# A nanobody on the helices of tetratricopeptide repeat protein 38

An aspartate stood out on one helix of tetratricopeptide repeat protein 38, an acidic side chain following a stretch rich in lysine and arginine. The nanobody described here was modelled against this surface. All structures and outcomes came from computational prediction, and real binding may differ.

Target sequence: MAQTVGIAMCQAMIEYDQGNYDQAMELLYPLRYRIVDIGGSDAQRDLFNQLLIHTALKSDNKRHQKLGRCLLVERDSLRLDSPMTQRLQQTAMALHL

Starting nanobody: QVQLVESGGGSVQAGGSLRLSCAASGRTSSIAQVAWFRQAPGKERENVAVILSRSGRAYYAESVKGRFTISRDNAKNTVYLQMNSLKPEDTAVYYCAAIGPDPGSPPSRGIFDYWGQGTQVTVSS

Co-folded model of the target and the binder:
Amino acid sequence: MAQTVGIAMCQAMIEYDQGNYDQAMELLYPLRYRIVDIGGSDAQRDLFNQLLIHTALKSDNKRHQKLGRCLLVERDSLRLDSPMTQRLQQTAMALHL
Amino acid sequence: QVQLVESGGGSVQAGGSLRLSCAASGRTSSIAQVAWFRQAPGKERENVAVILSRSGRAYYAESVKGRFTISRDNAKNTVYLQMNSLKPEDTAVYYCAAIGPDPGSPPSRGIFDYWGQGTQVTVSS
């Protein structure tokens, strides 16, 4: 279980570094609830959340882009006065999503 | 579904103000966020302001920050865009758009599910 999640995460980071955000998002999104299940810390879950949103917004896949904006609404509800949430919103607006 | 109707557009001199309204009807409880977009002829559509329905927090493009204010009146299911210190470069058709919490398949024209018809804003020098 942890090895399978680790492999998928590494593959997603490779795709992300190559600018293949559509492919990176397909690898990251299924891991969303599994990170919680394998005991990720609050900091690790937040780092994953940041990566997921940023990847979704940068993907040229419109379904991913919509998910990214939905995930930002969720993050806004859970994290008061977050500078990172503000930066992610600015990213979404700059991409005209 | 949800219907959005903009109003309040018109002509104004540079330095003036206008308030746009976006009235929502239908299943308005499904709206997670409302955005104002604008598009001048020959230019890309620009997202100028967003308001999140649950928190009420607002976000602005740098080009309008400090001059525009997005707000809502939940009793009227209406979102406003107060535009102050208007400049000729603010001339555009302004659209309100809304997205629900459901991440289903996005429309072909982007990720917002519902769009108004647009209202023209013209700022003369």

Numbering runs sequentially along each chain, without an antibody scheme. The aspartate was the target's Asp76, and the nanobody's CDR2 gathered around it. CDR3 lay over the target's basic stretch from Lys62 to Arg69, while framework residues met Gln90, Met93, His96 and Leu97. Each mutant was made from the working design, the best up to that point, and compared with it.

## The CDR2 and CDR3 faces

The first mutant was Tyr59His + Ser108Ile. In CDR2, Tyr59 had hydrogen-bonded to the target's Asp76 and rested against Gln86 and Gln89, whereas Ser108 in CDR3 had no consistent partner. The pair was predicted to be harmful. The complex could not be modelled reliably, so neither a shorter ring nor an added hydrophobic group could be singled out as the cause.

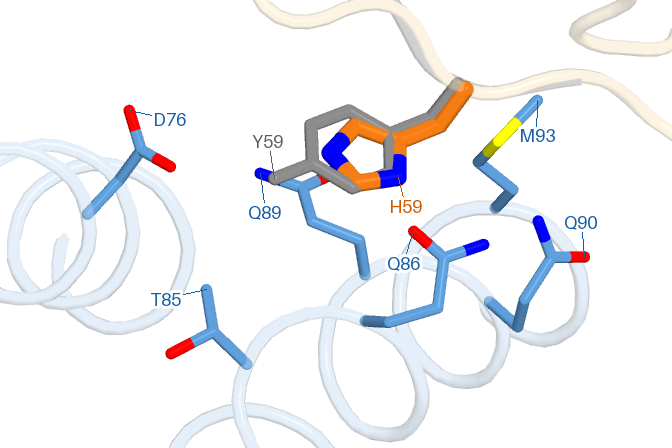
Tyr59His near the target's Asp76, Gln86 and Gln89, with the old side chain gray, the new one orange and target residues blue. These views use one predicted model apiece and draw its polar contacts as dashes; some don't hold up in repeat predictions, and the text doesn't count them.

Ser105Leu replaced another CDR3 serine that made no lasting contact with the target. It came out behind in the prediction, with no dependable placement for the nanobody. The contacts offered no explanation.

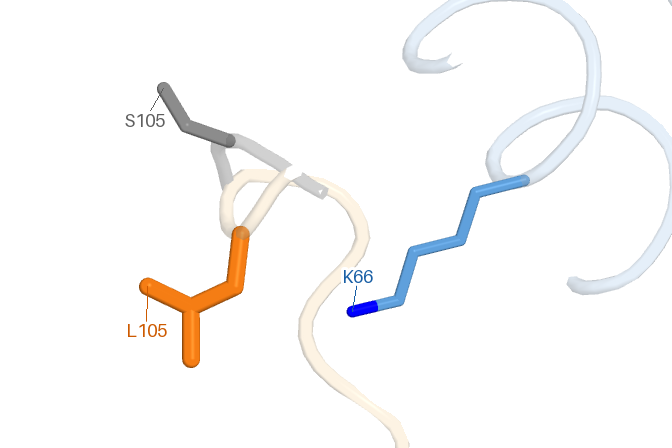
Ser105Leu with the target's Lys66.

Ser55Asn lengthened a CDR2 side chain that hydrogen-bonded to the target's Asp76. The change was expected to hurt, and the binding geometry became uncertain. Asparagine can also donate a hydrogen bond, but perhaps this spot suited the short reach of a serine hydroxyl.

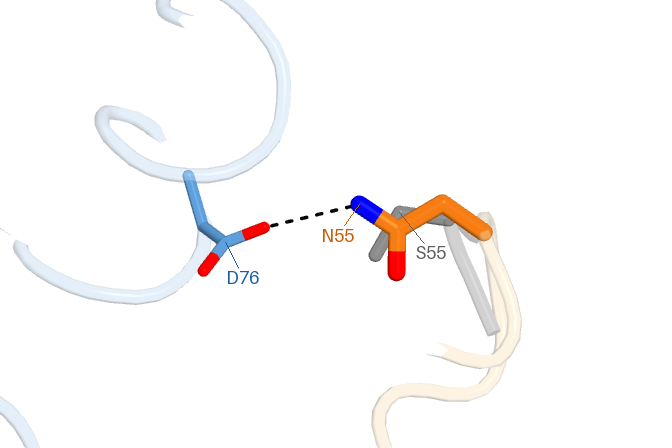
Ser55Asn with the target's Asp76.

Ile99Val trimmed one carbon from a CDR3 residue lying against the target's Lys66. This mutant fell far behind in the prediction and gave no trustworthy arrangement of the two chains. The extra carbon may have been needed to cover the lysine's hydrocarbon stem or to support the loop.

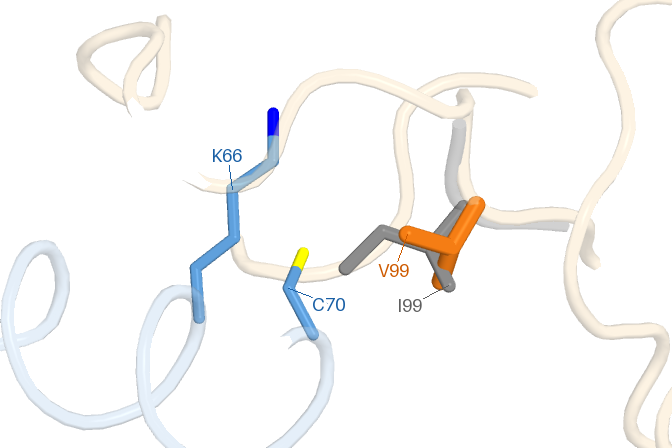
Ile99Val with the target's Lys66 and Cys70.

Phe112Tyr added a hydroxyl to the CDR3 ring that leaned on the target's Leu97. It was predicted to be helpful and became the working design. The ring stayed on Leu97, and the nanobody's Asp113 now packed against Lys66, its salt-bridge partner, although Tyr59 lost its hydrogen bond to Asp76. The hydroxyl formed no identified bond, so the benefit may have come from a subtle reseating of the loop.

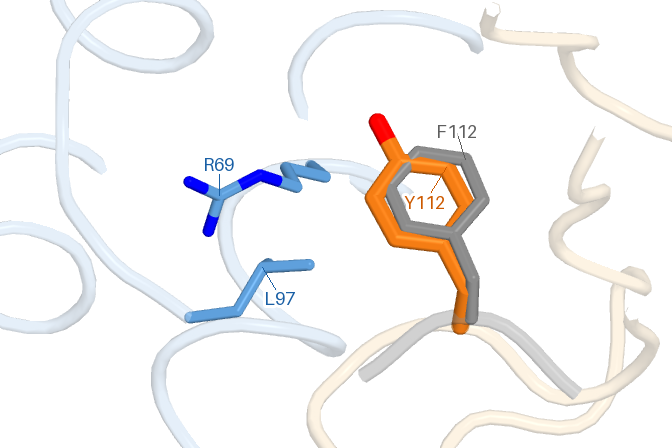
Phe112Tyr with the target's Arg69 and Leu97.

## Around Asp76, Gln89 and Lys66

Leu52Tyr + Arg54Ala altered CDR2, where Leu52 now lay against the target's Asp76 and Arg54 only grazed Ser77. Together they were expected to hurt. Tyr52 reached Val73, Asp76 and Gln89, hydrogen-bonding to the last, and Ala54 settled on Ser77. CDR3 gained contacts with Cys70 and Lys66, but Ile99 left Arg69 and Asp113 stopped packing on Lys66. A richer local interface was not enough, and the cost could not be assigned to either change.

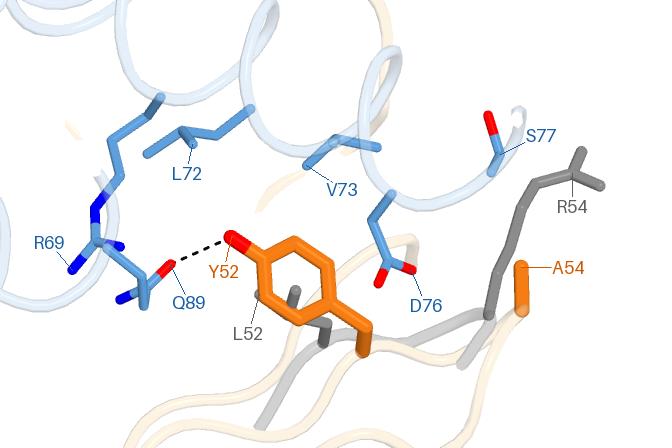
Leu52Tyr + Arg54Ala with the target's Val73, Asp76, Ser77 and Gln89.

Tyr59Asn removed the ring that lay across the target's Gln86 and Gln89. It was predicted to be very harmful. Asn59 kept only Gln89, and in CDR3 the backbone of Ser105 gained a hydrogen bond to Lys66 while Asp113 lost its packing there. A small amide probably could not replace the broad face that tyrosine offered the glutamines.

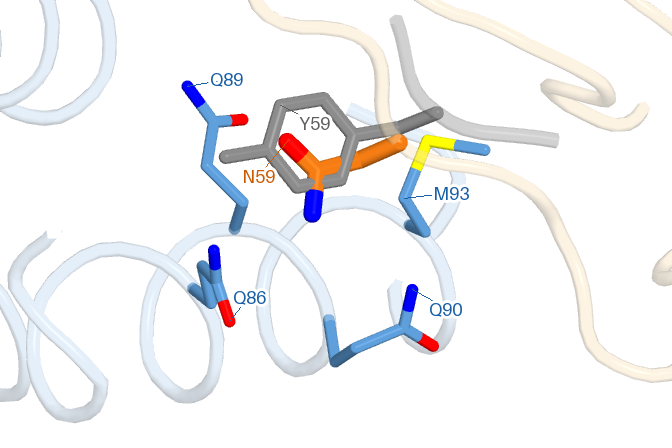
Tyr59Asn with the target's Gln86 and Gln89.

Pro103Met + Asp113Gly changed CDR3, where the proline touched the target's Leu67 and the aspartate both packed and formed a salt bridge with Lys66. The mutant came out far behind in the prediction, without a credible docked structure. It had given up a complementary charge and probably made the loop floppier, but these effects could not be separated.

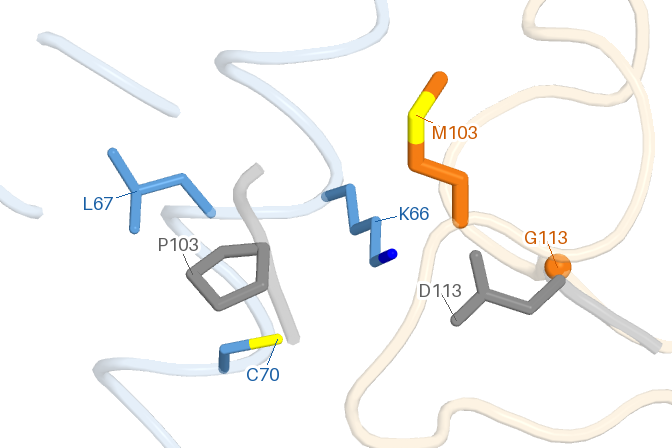
Pro103Met + Asp113Gly laid onto the earlier design's pose, with the target's Lys66, Leu67 and Cys70.

Leu52Gln put a polar side chain where leucine met the target's Asp76. The prediction placed it behind the working design. Gln52 hydrogen-bonded to Asp76, but the nanobody's Ser55 lost its own bond to that residue, Ala32 left Val73, and Asp113 no longer packed on Lys66. New contacts with Val73 and His96 did not compensate. The glutamine seemed to have displaced an existing partner of the aspartate.

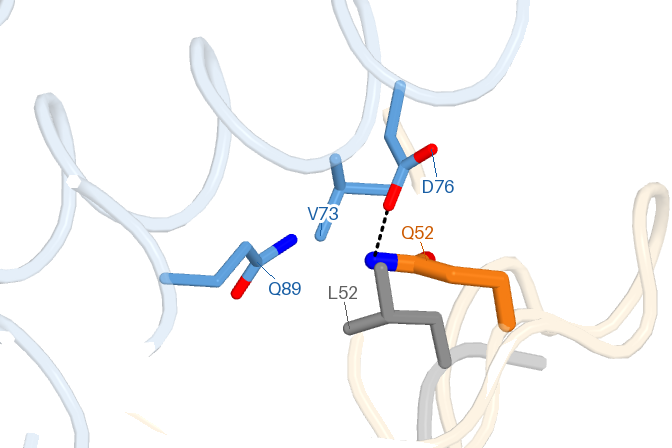
Leu52Gln with the target's Val73, Asp76 and Gln89.

Tyr59Thr exchanged the ring on the target's Gln86 and Gln89 for a short, branched side chain. This change was expected to hurt. Thr59 touched Gln89, Gln90 and Met93 but missed Gln86, while the nanobody's Pro103 gained Cys70 and Asp113 lost its packing on Lys66. As with asparagine, the likely shortfall was the reach and flat surface of tyrosine.

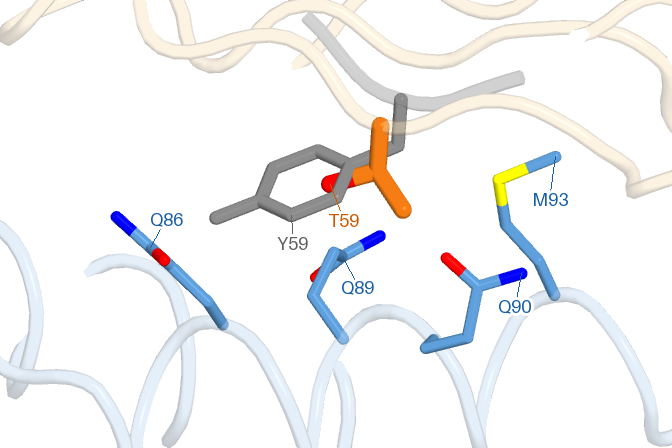
Tyr59Thr with the target's Gln86, Gln89, Gln90 and Met93.

Ser55Glu + Tyr112Phe replaced the serine bonded to the target's Asp76 and restored phenylalanine at the position touching Leu97. The combination was predicted to be strongly harmful. Glu55 lay against Ser77 with no bond to Asp76, and Phe112 met Arg69 instead of Leu97. Tyr59 regained its bond to Asp76, while Asp113 lost its packing on Lys66. Repulsion between glutamate and aspartate was plausible, but the mutant also undid a favorable change, so the glutamate's share was unclear.

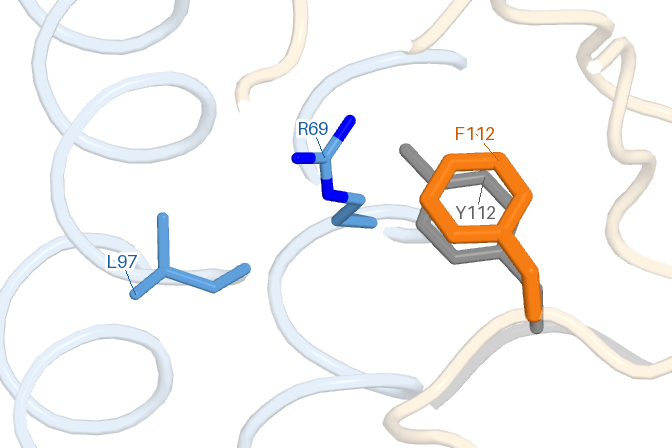
The Tyr112Phe change with the target's Arg69 and Leu97.

Pro103Leu + Gly110Tyr enlarged CDR3 residues that sat against the target's Leu67 and brushed Lys62, respectively. The pair was predicted to be harmless but no improvement, and was not kept. Leu103 touched Cys70 as well as Leu67, while Tyr110 merely skimmed Lys62 and Lys66. These positions apparently had room for bulk, though opposing effects could have cancelled.

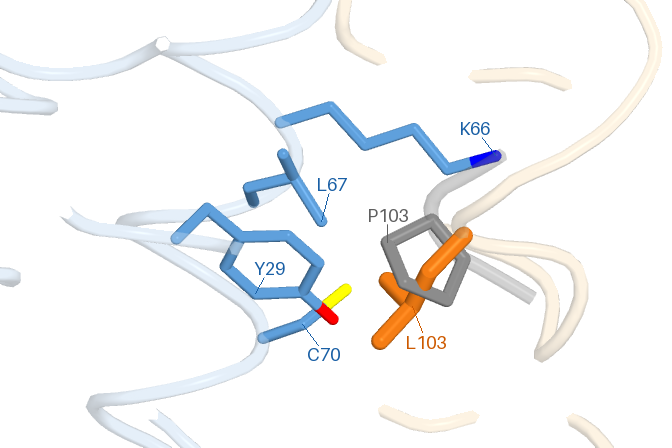
The Pro103Leu change with the target's Lys66, Leu67 and Cys70.

## The Val73 patch and the CDR3 loop

Leu52Phe introduced a nonpolar ring in place of the leucine against the target's Asp76. It came out ahead in the prediction and was carried forward. Phe52 spread across Leu72, Val73, Asp76 and Gln89, and Tyr59 recovered its hydrogen bond to Asp76. The ring probably filled a partly hydrophobic patch without competing for the aspartate. Asp113 lost its packing on Lys66 here too, so that loss alone did not decide outcomes.

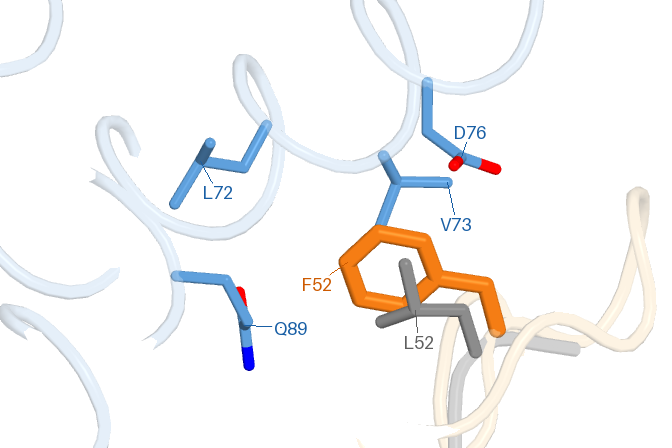
Leu52Phe with the target's Leu72, Val73, Asp76 and Gln89.

Tyr112Met substituted a flexible chain for a ring that by now touched the target's Arg69 as well as Leu97. It was predicted to be harmful. Met112 retained only Arg69, and neighboring Ile111 came away from Lys66 and Arg69, although the framework's Asn47 gained a bond to the Leu97 backbone. The rigid ring may have spanned the two target residues while holding its neighbor in place.

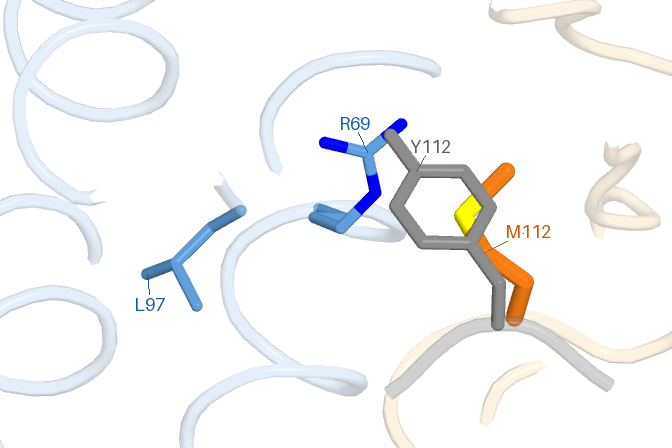
Tyr112Met with the target's Arg69 and Leu97.

Gly100Ser + Ser105Leu changed CDR3 residues that only glanced off the target's Cys70 and Lys66, respectively. The pair was expected to help and became the working design. The backbone of Ser100 hydrogen-bonded to Lys66, Asp113 packed on that lysine again, and the framework's Glu44 bonded to His96. Leu105 remained marginal to the interface. The loop may have been better shaped around Lys66, but neither change could take the credit. Ser105Leu alone had fared worse in the starting design, and Gly100Ser was never tested alone.

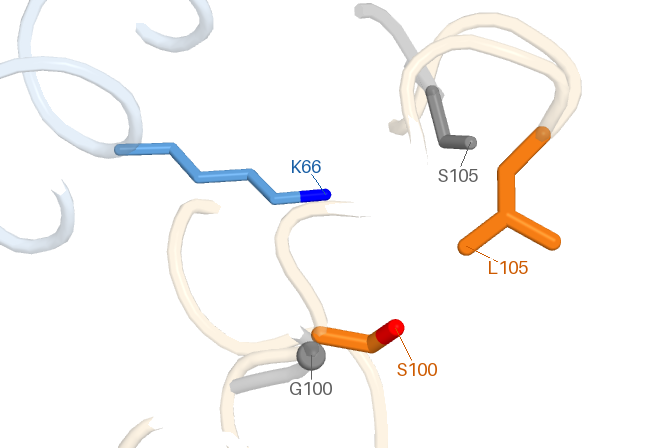
Gly100Ser + Ser105Leu with the target's Lys66.

Phe52Leu returned leucine to the position covering the target's Leu72, Val73, Asp76 and Gln89. The reversal came out behind in the prediction. Leu52 held Asp76 and Gln89 but reached neither Leu72 nor Val73. Tyr59 lost its bond to Asp76, and packing by Glu44 on His96 and Tyr112 on Arg69 disappeared. This supported the inference that the ring helped seat the wider interface.

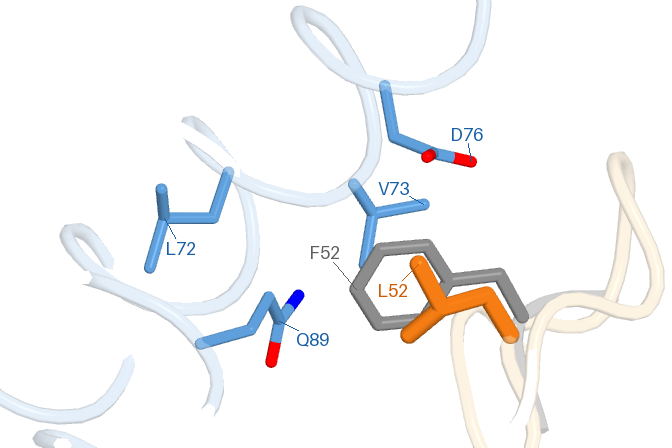
Phe52Leu with the target's Leu72, Val73, Asp76 and Gln89.

## The whole interface

The best design carried Leu52Phe + Gly100Ser + Ser105Leu + Phe112Tyr. It came out far ahead of the starting nanobody in the prediction, with a confidently modelled interface.

Final nanobody: QVQLVESGGGSVQAGGSLRLSCAASGRTSSIAQVAWFRQAPGKERENVAVIFSRSGRAYYAESVKGRFTISRDNAKNTVYLQMNSLKPEDTAVYYCAAISPDPGLPPSRGIYDYWGQGTQVTVSS

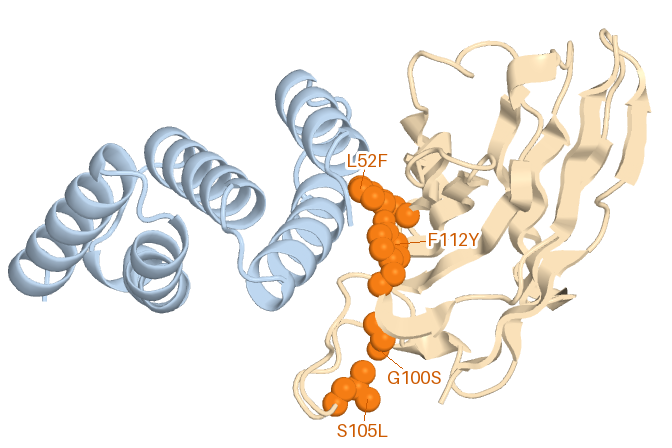
The final complex, with the target pale blue, the nanobody pale orange and side chains that differ from the start shown as orange spheres.

Around the target's Asp76, the predictions favored a nonpolar aromatic ring at nanobody position 52 to reach Leu72 and Val73, a small hydroxyl donor at 55, and tyrosine at 59 lying across Gln86 and Gln89. Arg57, never varied, supplied salt bridges to Asp76 and Asp81. Glutamine at 52, longer side chains at 55 and smaller ones at 59 all appeared in mutants that fell behind, even where new contacts formed.

Along the target's basic stretch, the predictions favored the full bulk of Ile99 against Lys66 and Arg69, and tyrosine over phenylalanine or methionine at 112, between Arg69 and Leu97. Ile111 lay along this stretch and Asp113 answered the charge of Lys66, though neither was tested alone. Ser100 and Leu105 were supported only as a pair, and the framework contacts with Gln90, Met93, His96 and Leu97 went untested. Overall, the predictions favored broad rings and close hydrocarbon packing that preserved the polar partners of Asp76 and Lys66, and argued against shrinking the side chains that provided that cover.